# Nanobody design review: an HxlR family regulator

The target was the DNA-binding HxlR family transcriptional regulator from Methanococcus maripaludis.

Target sequence: MFLKILSKSNAKEILMLLNEYGELYFGQIHKELDKPKSNLSRVISELQEEGLVNKRTEETDEDGRIPKNYYSLTNLGKIAIEIYEKEDKMLKEKESGNVNINVENNHGIIANNIQNLNVKK

Starting nanobody, numbered sequentially rather than by an antibody scheme: QLQLVESGGGLVQAGGSLRLSCTASGSFGDAGWFRQGPGKEREFVAVIRRIGGSTYYVDSVKGRFTISRDNAKNTLYLQMNSLKSEDTAVYYCAAKRRFSRNEVYWGKGTRVTVSS

A model of the two together, with the target as the first chain:
């Protein structure tokens, strides 16, 4: 059941990072999240088993360097991002009923400029 | 909610240098500098990515300005060298919320005036 895996600790953060950056190797994910490697490796493996992420292992030559594992979203993983976005909208709707509406003042037009610059050139 | 405070603006002679700082109330994702000159719309200046540290600049500042970040101090910098009168503007810090697609926060700005 996809909601079960999507609710696991760090699953959202991993998927959001992969969505934002396209492809990351394990060391980049580990450094960014600052969680135990075994915990992150387990969640990433589950995301892969459920078809949410792809894994690409770097080819190594004979120098003995440990190959990097690279991860990216599948199409199913991109759909999972939409599920998280709908959840965020639900949380904002619930807060809007209880709290001052101050978020719009963050200059929405200029926010798009930063997002556009995060897209590949 | 992330709060951003710029500092380091002021009056400087053409050809001079200034270093802007932006201190955030917590960690942030990709971030950048924008500026608004007299009678002009706010324009992009520079951006730096959190992972990998890739940078991008508007053409008019390439080679003169350097964006950098210190994630341990939650701080963004803009080193501005070889300043020109056209660099006169209010400079704004902007940062994305981590693990968010669309959420961006802005500082109140710091004024830079380049005298000829």
């Amino acid at each position: 059941m996809f909601l079960k895996i999507l609710s696991k600790s760090n699953a959202k953060e991993i998927l959001m990072l992969l969505n934002e950056y396209g492809e990351l190797y394990f060391g980049q994910i580990h450094k960014e999240l600052d969680k135990p490697k075994s915990n992150l490796s387990r969640v990433i493996s589950e995301l892969q088993e459920e078809g949410l992420v792809n894994k690409r292992t770097e080819e190594t030559d004979e120098d003995g360097r440990i190959p990097k594992n690279y991860y990216s979203l599948t199409n199913l993983g991109k759909i999972a991002i939409e599920i998280y976005e709908k959840e965020d909208k639900m949380l904002k709707e619930k807060e809007s009923g209880n709290v001052n509406i101050n978020v719009e003042n963050n200059h929405g037009i200029i926010a798009n400029n930063i997002q556009n610059l995060n897209v590949k050139k | 909610q992330l709060q951003l405070v710029e500092s380091g603006g002021g009056l400087v002679q053409a050809g001079g240098s200034l270093r802007l700082s932006c201190t955030a109330s917590g960690s942030f994702g990709d971030a950048g500098w924008f500026r608004q000159g007299p009678g002009k719309e706010r324009e992009f200046v520079a951006v730096i990515r959190r992972i990998g540290g890739s940078t991008y600049y508007v053409d008019s500042v390439k080679g003169r300005f350097t964006i950098s970040r210190d994630n341990a101090k939650n701080t963004l910098y803009l080193q501005m060298n070889s300043l020109k009168s056209e660099d006169t503007a209010v400079y704004y810090c902007a940062a994305k919320r981590r693990f968010s697609r669309n959420e961006v926060y802005w500082g109140k700005g710091t004024r830079v005036t380049v005298s000829s």

None of these binders was made or assayed; all structures and outcomes are computed predictions.

## 1. Positions 51 and 101

Swapping the binder's I to L at position 51 and R to N at position 101 gave a large predicted loss. I51 had nestled against target Y21, L24, Q28 and E32, with a backbone hydrogen bond to Y21, while R101 had formed a salt bridge with target E85. The variant could not be placed reliably. Leucine's different branching may have fitted poorly, but neither swap was isolated.

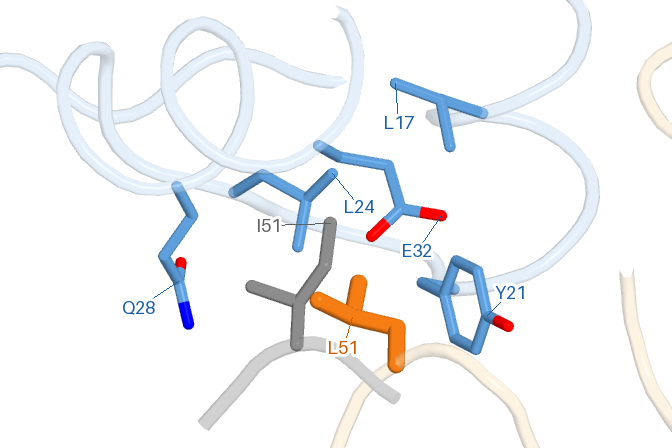
I to L at position 51 near target Y21, L24 and E32, with the old side chain gray, the new one orange and target residues blue. Throughout, dashed lines are the polar contacts of just the one model drawn; the text goes by what most predictions agree on, which may be fewer bonds.

## 2. Positions 96 and 101

With K to E at position 96 and R to L at position 101, the binder was far less likely to bind, by the model. The swaps removed the positive partners of target E20 and E85, respectively, and no dependable pose emerged. A glutamate facing E20 plausibly turned attraction into repulsion.

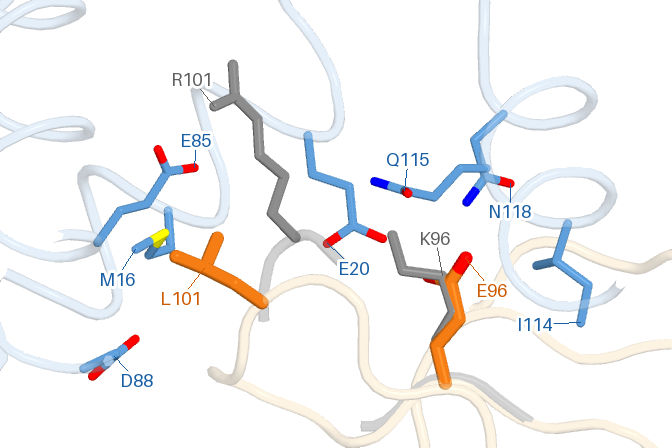
K to E at position 96 and R to L at position 101, overlaid on the earlier pose near target E20 and E85.

## 3. Positions 101 and 102

R to K at position 101 and N to K at position 102 left predicted affinity about unchanged, and the start remained the running best. In a shifted pose, K101 lay against target E20 instead of pairing with E85, and position 102 lost its faint contact with target A111. The E85 salt bridge thus appeared dispensable.

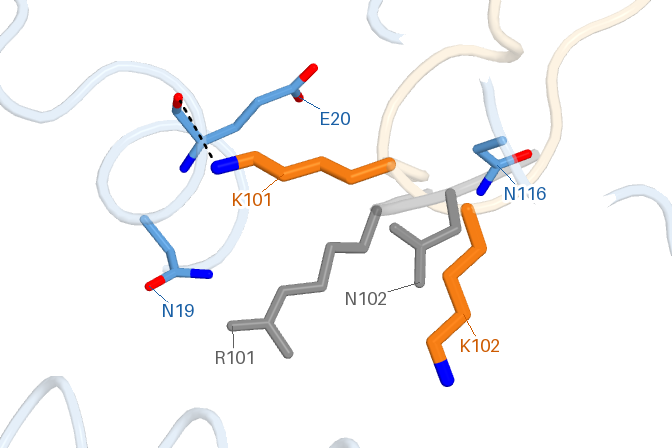
R to K at position 101 and N to K at position 102 near target N19, E20 and N116, with the old binder overlaid on the new pose.

## 4. Positions 30 and 100

Together, D to S at position 30 and S to G at position 100 were expected to reduce affinity sharply. Binder D30 had hydrogen-bonded to target Y21 while sitting near the like-charged E20; binder S100 had no stable contact. Despite removing that repulsion, the variant had no credible placement. Serine may have been too short, or glycine may have loosened the loop.

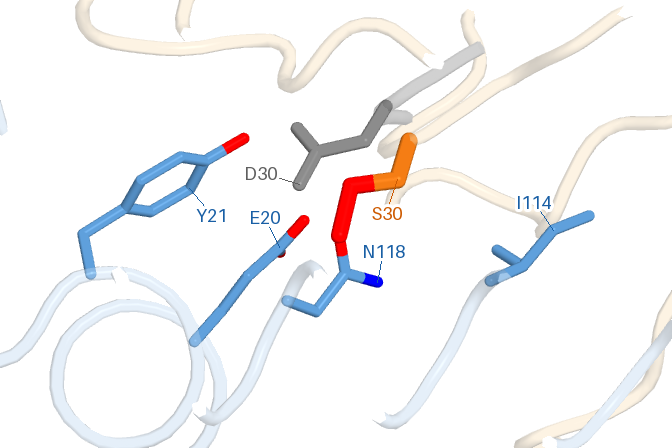
D to S at position 30 beside target E20 and Y21.

## 5. Positions 49 and 99

R to S at position 49 and F to N at position 99 produced a large predicted loss. R49 had rested on target Y21 and hydrogen-bonded to the E20 backbone, and F99 had covered target E13, L17 and L33. A small polar amide would probably suit those leucines poorly, though no trustworthy pose was available to confirm it.

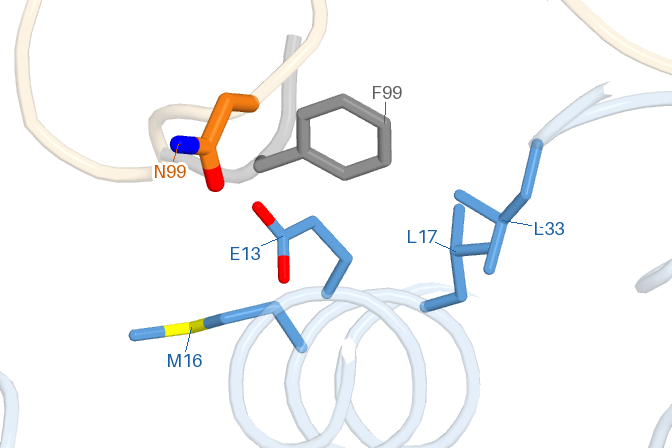
F to N at position 99, overlaid on the earlier pose near target E13, L17 and L33.

## 6. Positions 49 and 94

The variant with R to Y at position 49 and A to I at position 94 was much less likely to bind, by the model. It gave up the arginine that had bonded to the backbone of target E20, and its placement was uncertain. Binder A94 had made no lasting contact, so any harm from the bulkier isoleucine may have been indirect.

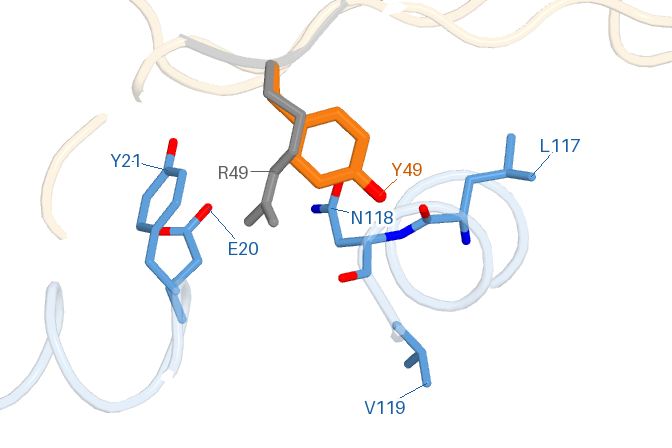
R to Y at position 49, overlaid on the earlier pose near target E20, Y21 and V119.

## 7. Positions 101 and 102

Swapping R to N at position 101 and N to L at position 102 made little predicted difference, and neither swap was kept. The pose shifted: N101 hydrogen-bonded to target E85 and, through its backbone, to target H107. Binder L102 also leaned on E85, and binder Y56 reached target K120. These contacts may have offset the lost salt bridge. Tolerance of N101 here cast suspicion on L51 in variant 1.

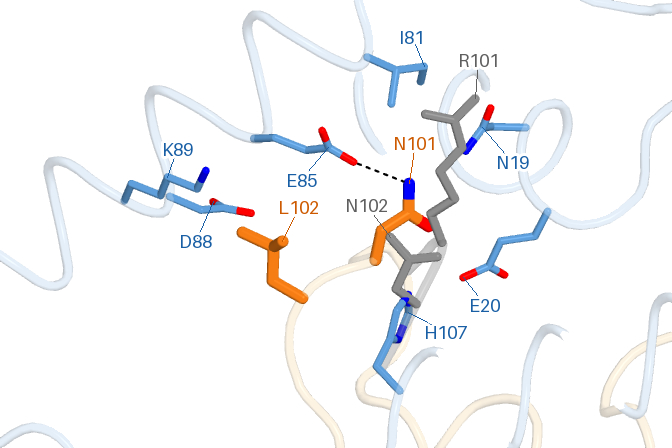
R to N at position 101 and N to L at position 102 near target E85 and H107.

## 8. Positions 101 and 104

R to F at position 101 and V to R at position 104 brought a large predicted gain, and both were carried forward in the new running best. As the pose shifted, F101 traded the salt bridge for broad packing against target M16, I81, Y84, E85 and D88. V104 had rested on target A111, whereas R104 only grazed target I114. A nonpolar ring suits methionine, isoleucine and tyrosine neighbors, a plausible explanation, although the two swaps were not separated.

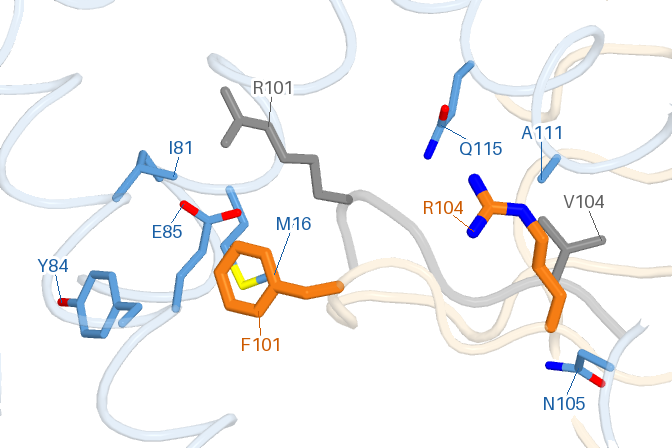
R to F at position 101 and V to R at position 104 near target M16, I81, Y84 and A111.

## 9. Positions 49 and 101

Against the new running best, R to F at position 49 and F to P at position 101 were expected to reduce affinity greatly. No reliable pose remained. Phenylalanine could not reproduce arginine's hydrogen bond to the backbone of target E20, and proline probably could not cover the target surface around M16 and Y84. It may also have distorted the loop.

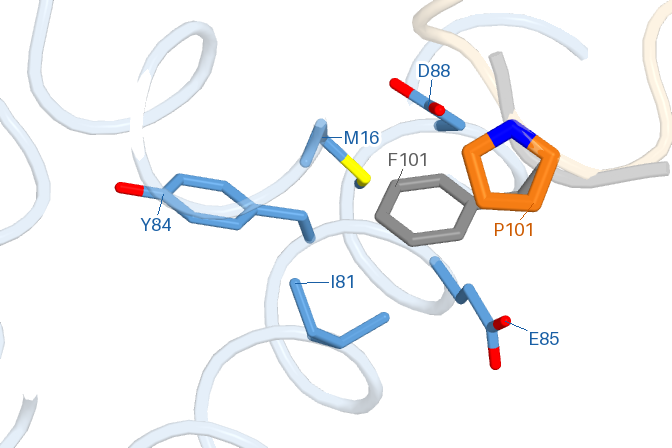
F to P at position 101 beside target M16, I81 and Y84.

## 10. Positions 101 and 104

F to T at position 101, with the reversal R to V at position 104, gave a predicted loss. T101 touched target M16 and hydrogen-bonded to E85 but lost I81, Y84 and D88; binder V104 found no consistent partner. The shifted pose brought binder V47 onto target I114 and binder E103 onto target K92, apparently too little compensation for the reduced coverage.

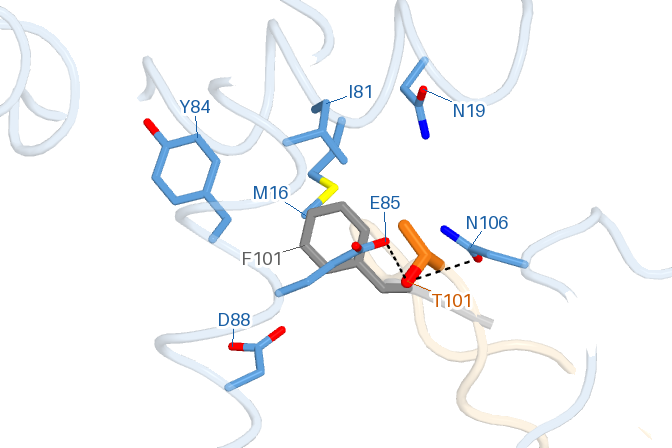
F to T at position 101 near target M16, Y84 and E85.

## 11. Positions 98 and 101

After R to G at position 98 and F to S at position 101, the binder was far less likely to bind, by the model. R98 had held target E32 through both a salt bridge and a hydrogen bond to its backbone. Removing it along with the F101 ring probably cost two anchors at once, and the binder's position could not be resolved.

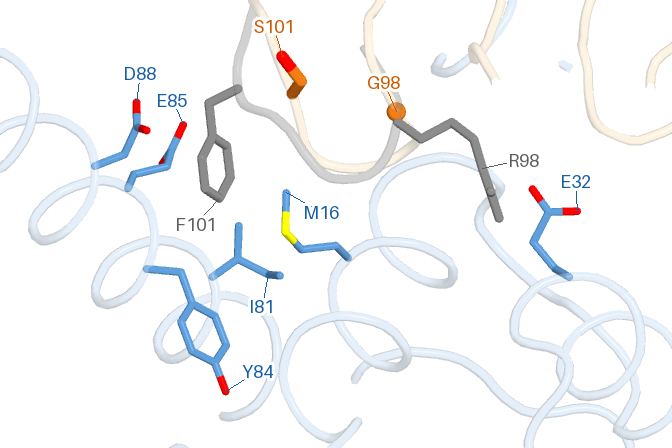
R to G at position 98 and F to S at position 101, overlaid on the earlier pose near target E32, M16 and Y84.

## 12. Positions 99 and 100

F to E at position 99 and S to I at position 100 led to a steep predicted loss. S100 had only brushed target M16, while F99 had lain against target E13, L17 and L33. There was no convincing pose, but a carboxylate seemed ill suited to two leucines and another acid.

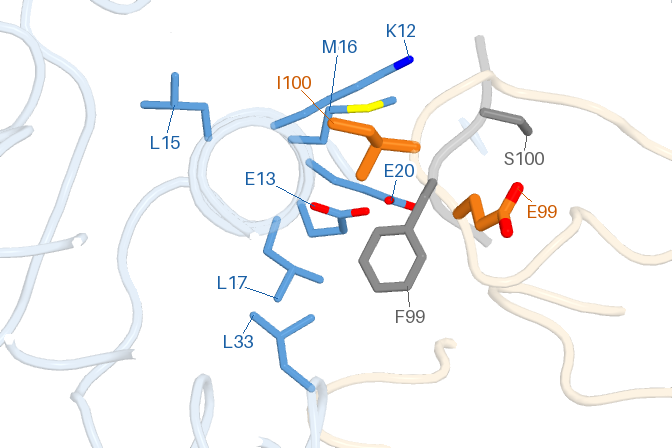
F to E at position 99 and S to I at position 100, overlaid on the earlier pose near target E13, M16, L17 and L33.

## 13. Positions 47 and 101

The swaps V to I at position 47 and F to Y at position 101 were expected to reduce affinity. V47 had packed against target L117, but in the shifted pose I47 merely skimmed it and target I110. Binder Y101 gained a hydrogen bond to target D88 and kept M16, Y84 and E85, yet lost I81. Poorer nonpolar packing at either site may have outweighed the new bond.

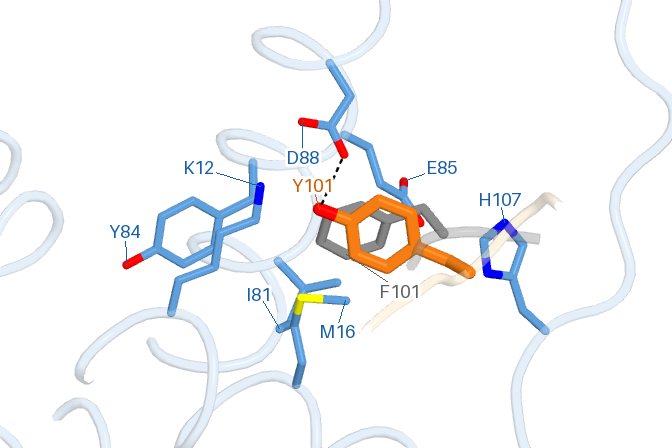
F to Y at position 101 near target I81, Y84 and D88.

## 14. Positions 49 and 56

Combining R to S at position 49 with Y to K at position 56 caused a large predicted loss. The binder adopted a different pose, in which neither new residue consistently met the target. Binder Y56 had lacked a stable contact already, so losing R49's hold on target E20 and Y21 with nothing in return was one possible cause.

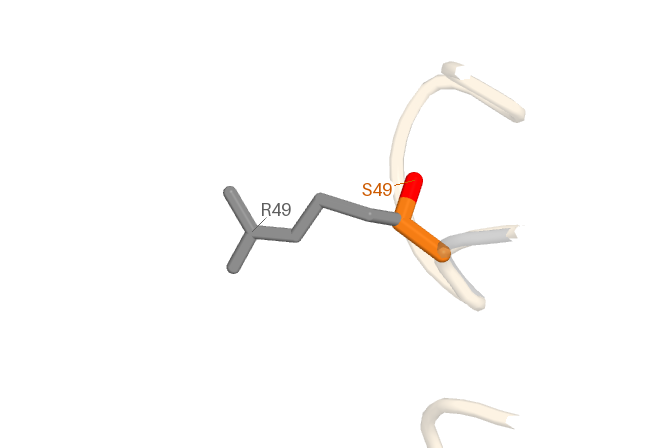
R to S at position 49, with the old binder overlaid on the new pose and no target residue near enough to draw.

## 15. Positions 51 and 104

I to Y at position 51 and R to Q at position 104 made the variant much less likely to bind, by the model. R104 had made only glancing contact with target I114, whereas I51 had fitted among target Y21, L24, Q28 and E32. Tyrosine may have crowded that site, though the pose was too uncertain to tell.

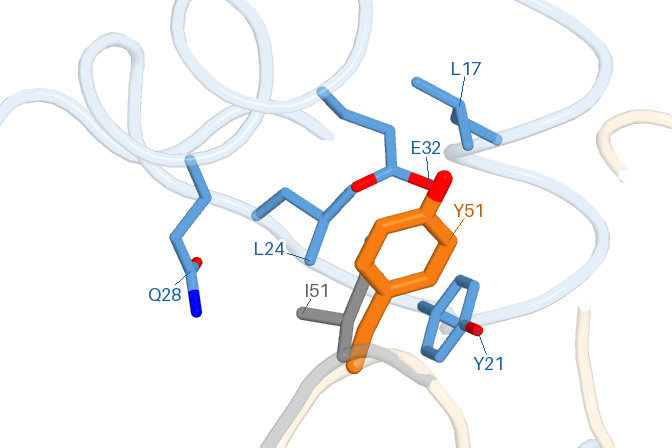
I to Y at position 51, overlaid on the earlier pose near target Y21, L24, Q28 and E32.

## 16. Positions 30 and 49

D to N at position 30 and R to P at position 49 were expected to enhance affinity, and this variant became the running best. Where aspartate had faced a like charge, neutral N30 hydrogen-bonded to target E20. It also bonded to target Y21 and the L117 backbone, packing against both residues. Binder P49 exchanged arginine's contacts for packing on target V119.

In the shifted pose, binder K96 gained contact with target L117 and a hydrogen bond to N118, while binder I51 lost its backbone bond to target Y21. N30 may have taken over R49's role at target E20 and Y21, which could explain why arginine was expendable here.

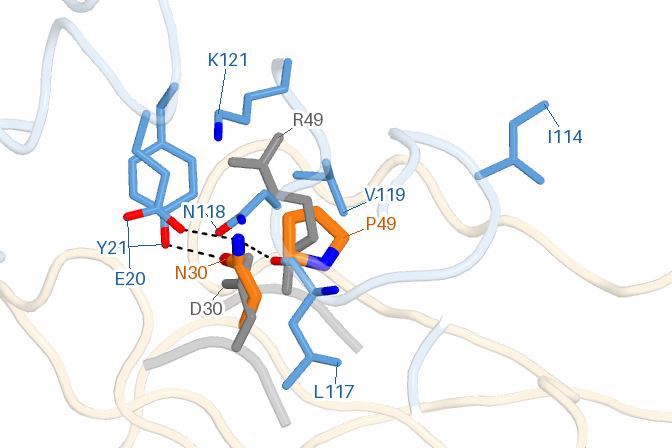
D to N at position 30 and R to P at position 49 near target E20, Y21, L117 and V119.

## The final design and what the target favors

Variant 16 was the overall best, carrying N30, P49, F101 and R104. It represented a large predicted gain over the start, with an interface modelled at moderate confidence.

Final sequence: QLQLVESGGGLVQAGGSLRLSCTASGSFGNAGWFRQGPGKEREFVAVIPRIGGSTYYVDSVKGRFTISRDNAKNTLYLQMNSLKSEDTAVYYCAAKRRFSFNERYWGKGTRVTVSS

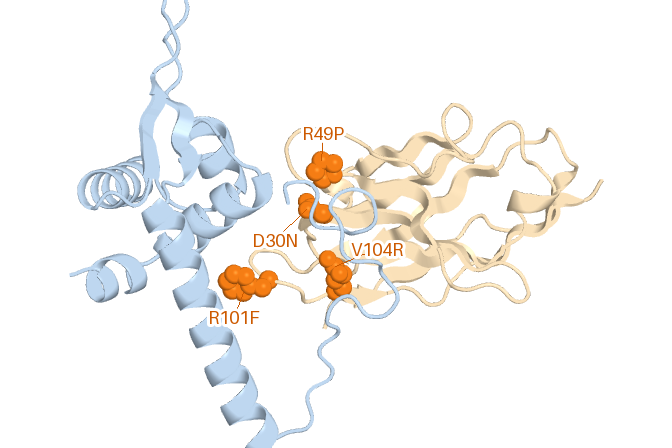
The whole final complex, with the target pale blue, the binder pale orange and side chains that differ from the start as orange spheres.

The predictions favored two binder phenylalanines: F99 against target E13, L17 and L33, and F101 across target M16, I81, Y84, E85 and D88. They also favored a branched aliphatic residue, I51, against target Y21, L24 and E32. The target's acids were met by positive or neutral polar groups: binder R50 and R98 at E32, and binder K96 and N30 at E20. Binder F44, V47, P49, Y56 and R104 supplied packing along target loop residues I114, L117 and V119.

Because swaps came in pairs, single-position preferences remained inferences. The predictions argued against acids at binder positions 96 and 99, small or polar replacements for either phenylalanine, leucine or tyrosine at 51, and glycine at 98. They favored giving up R49 only where another binder residue, here N30, hydrogen-bonded to both target E20 and Y21.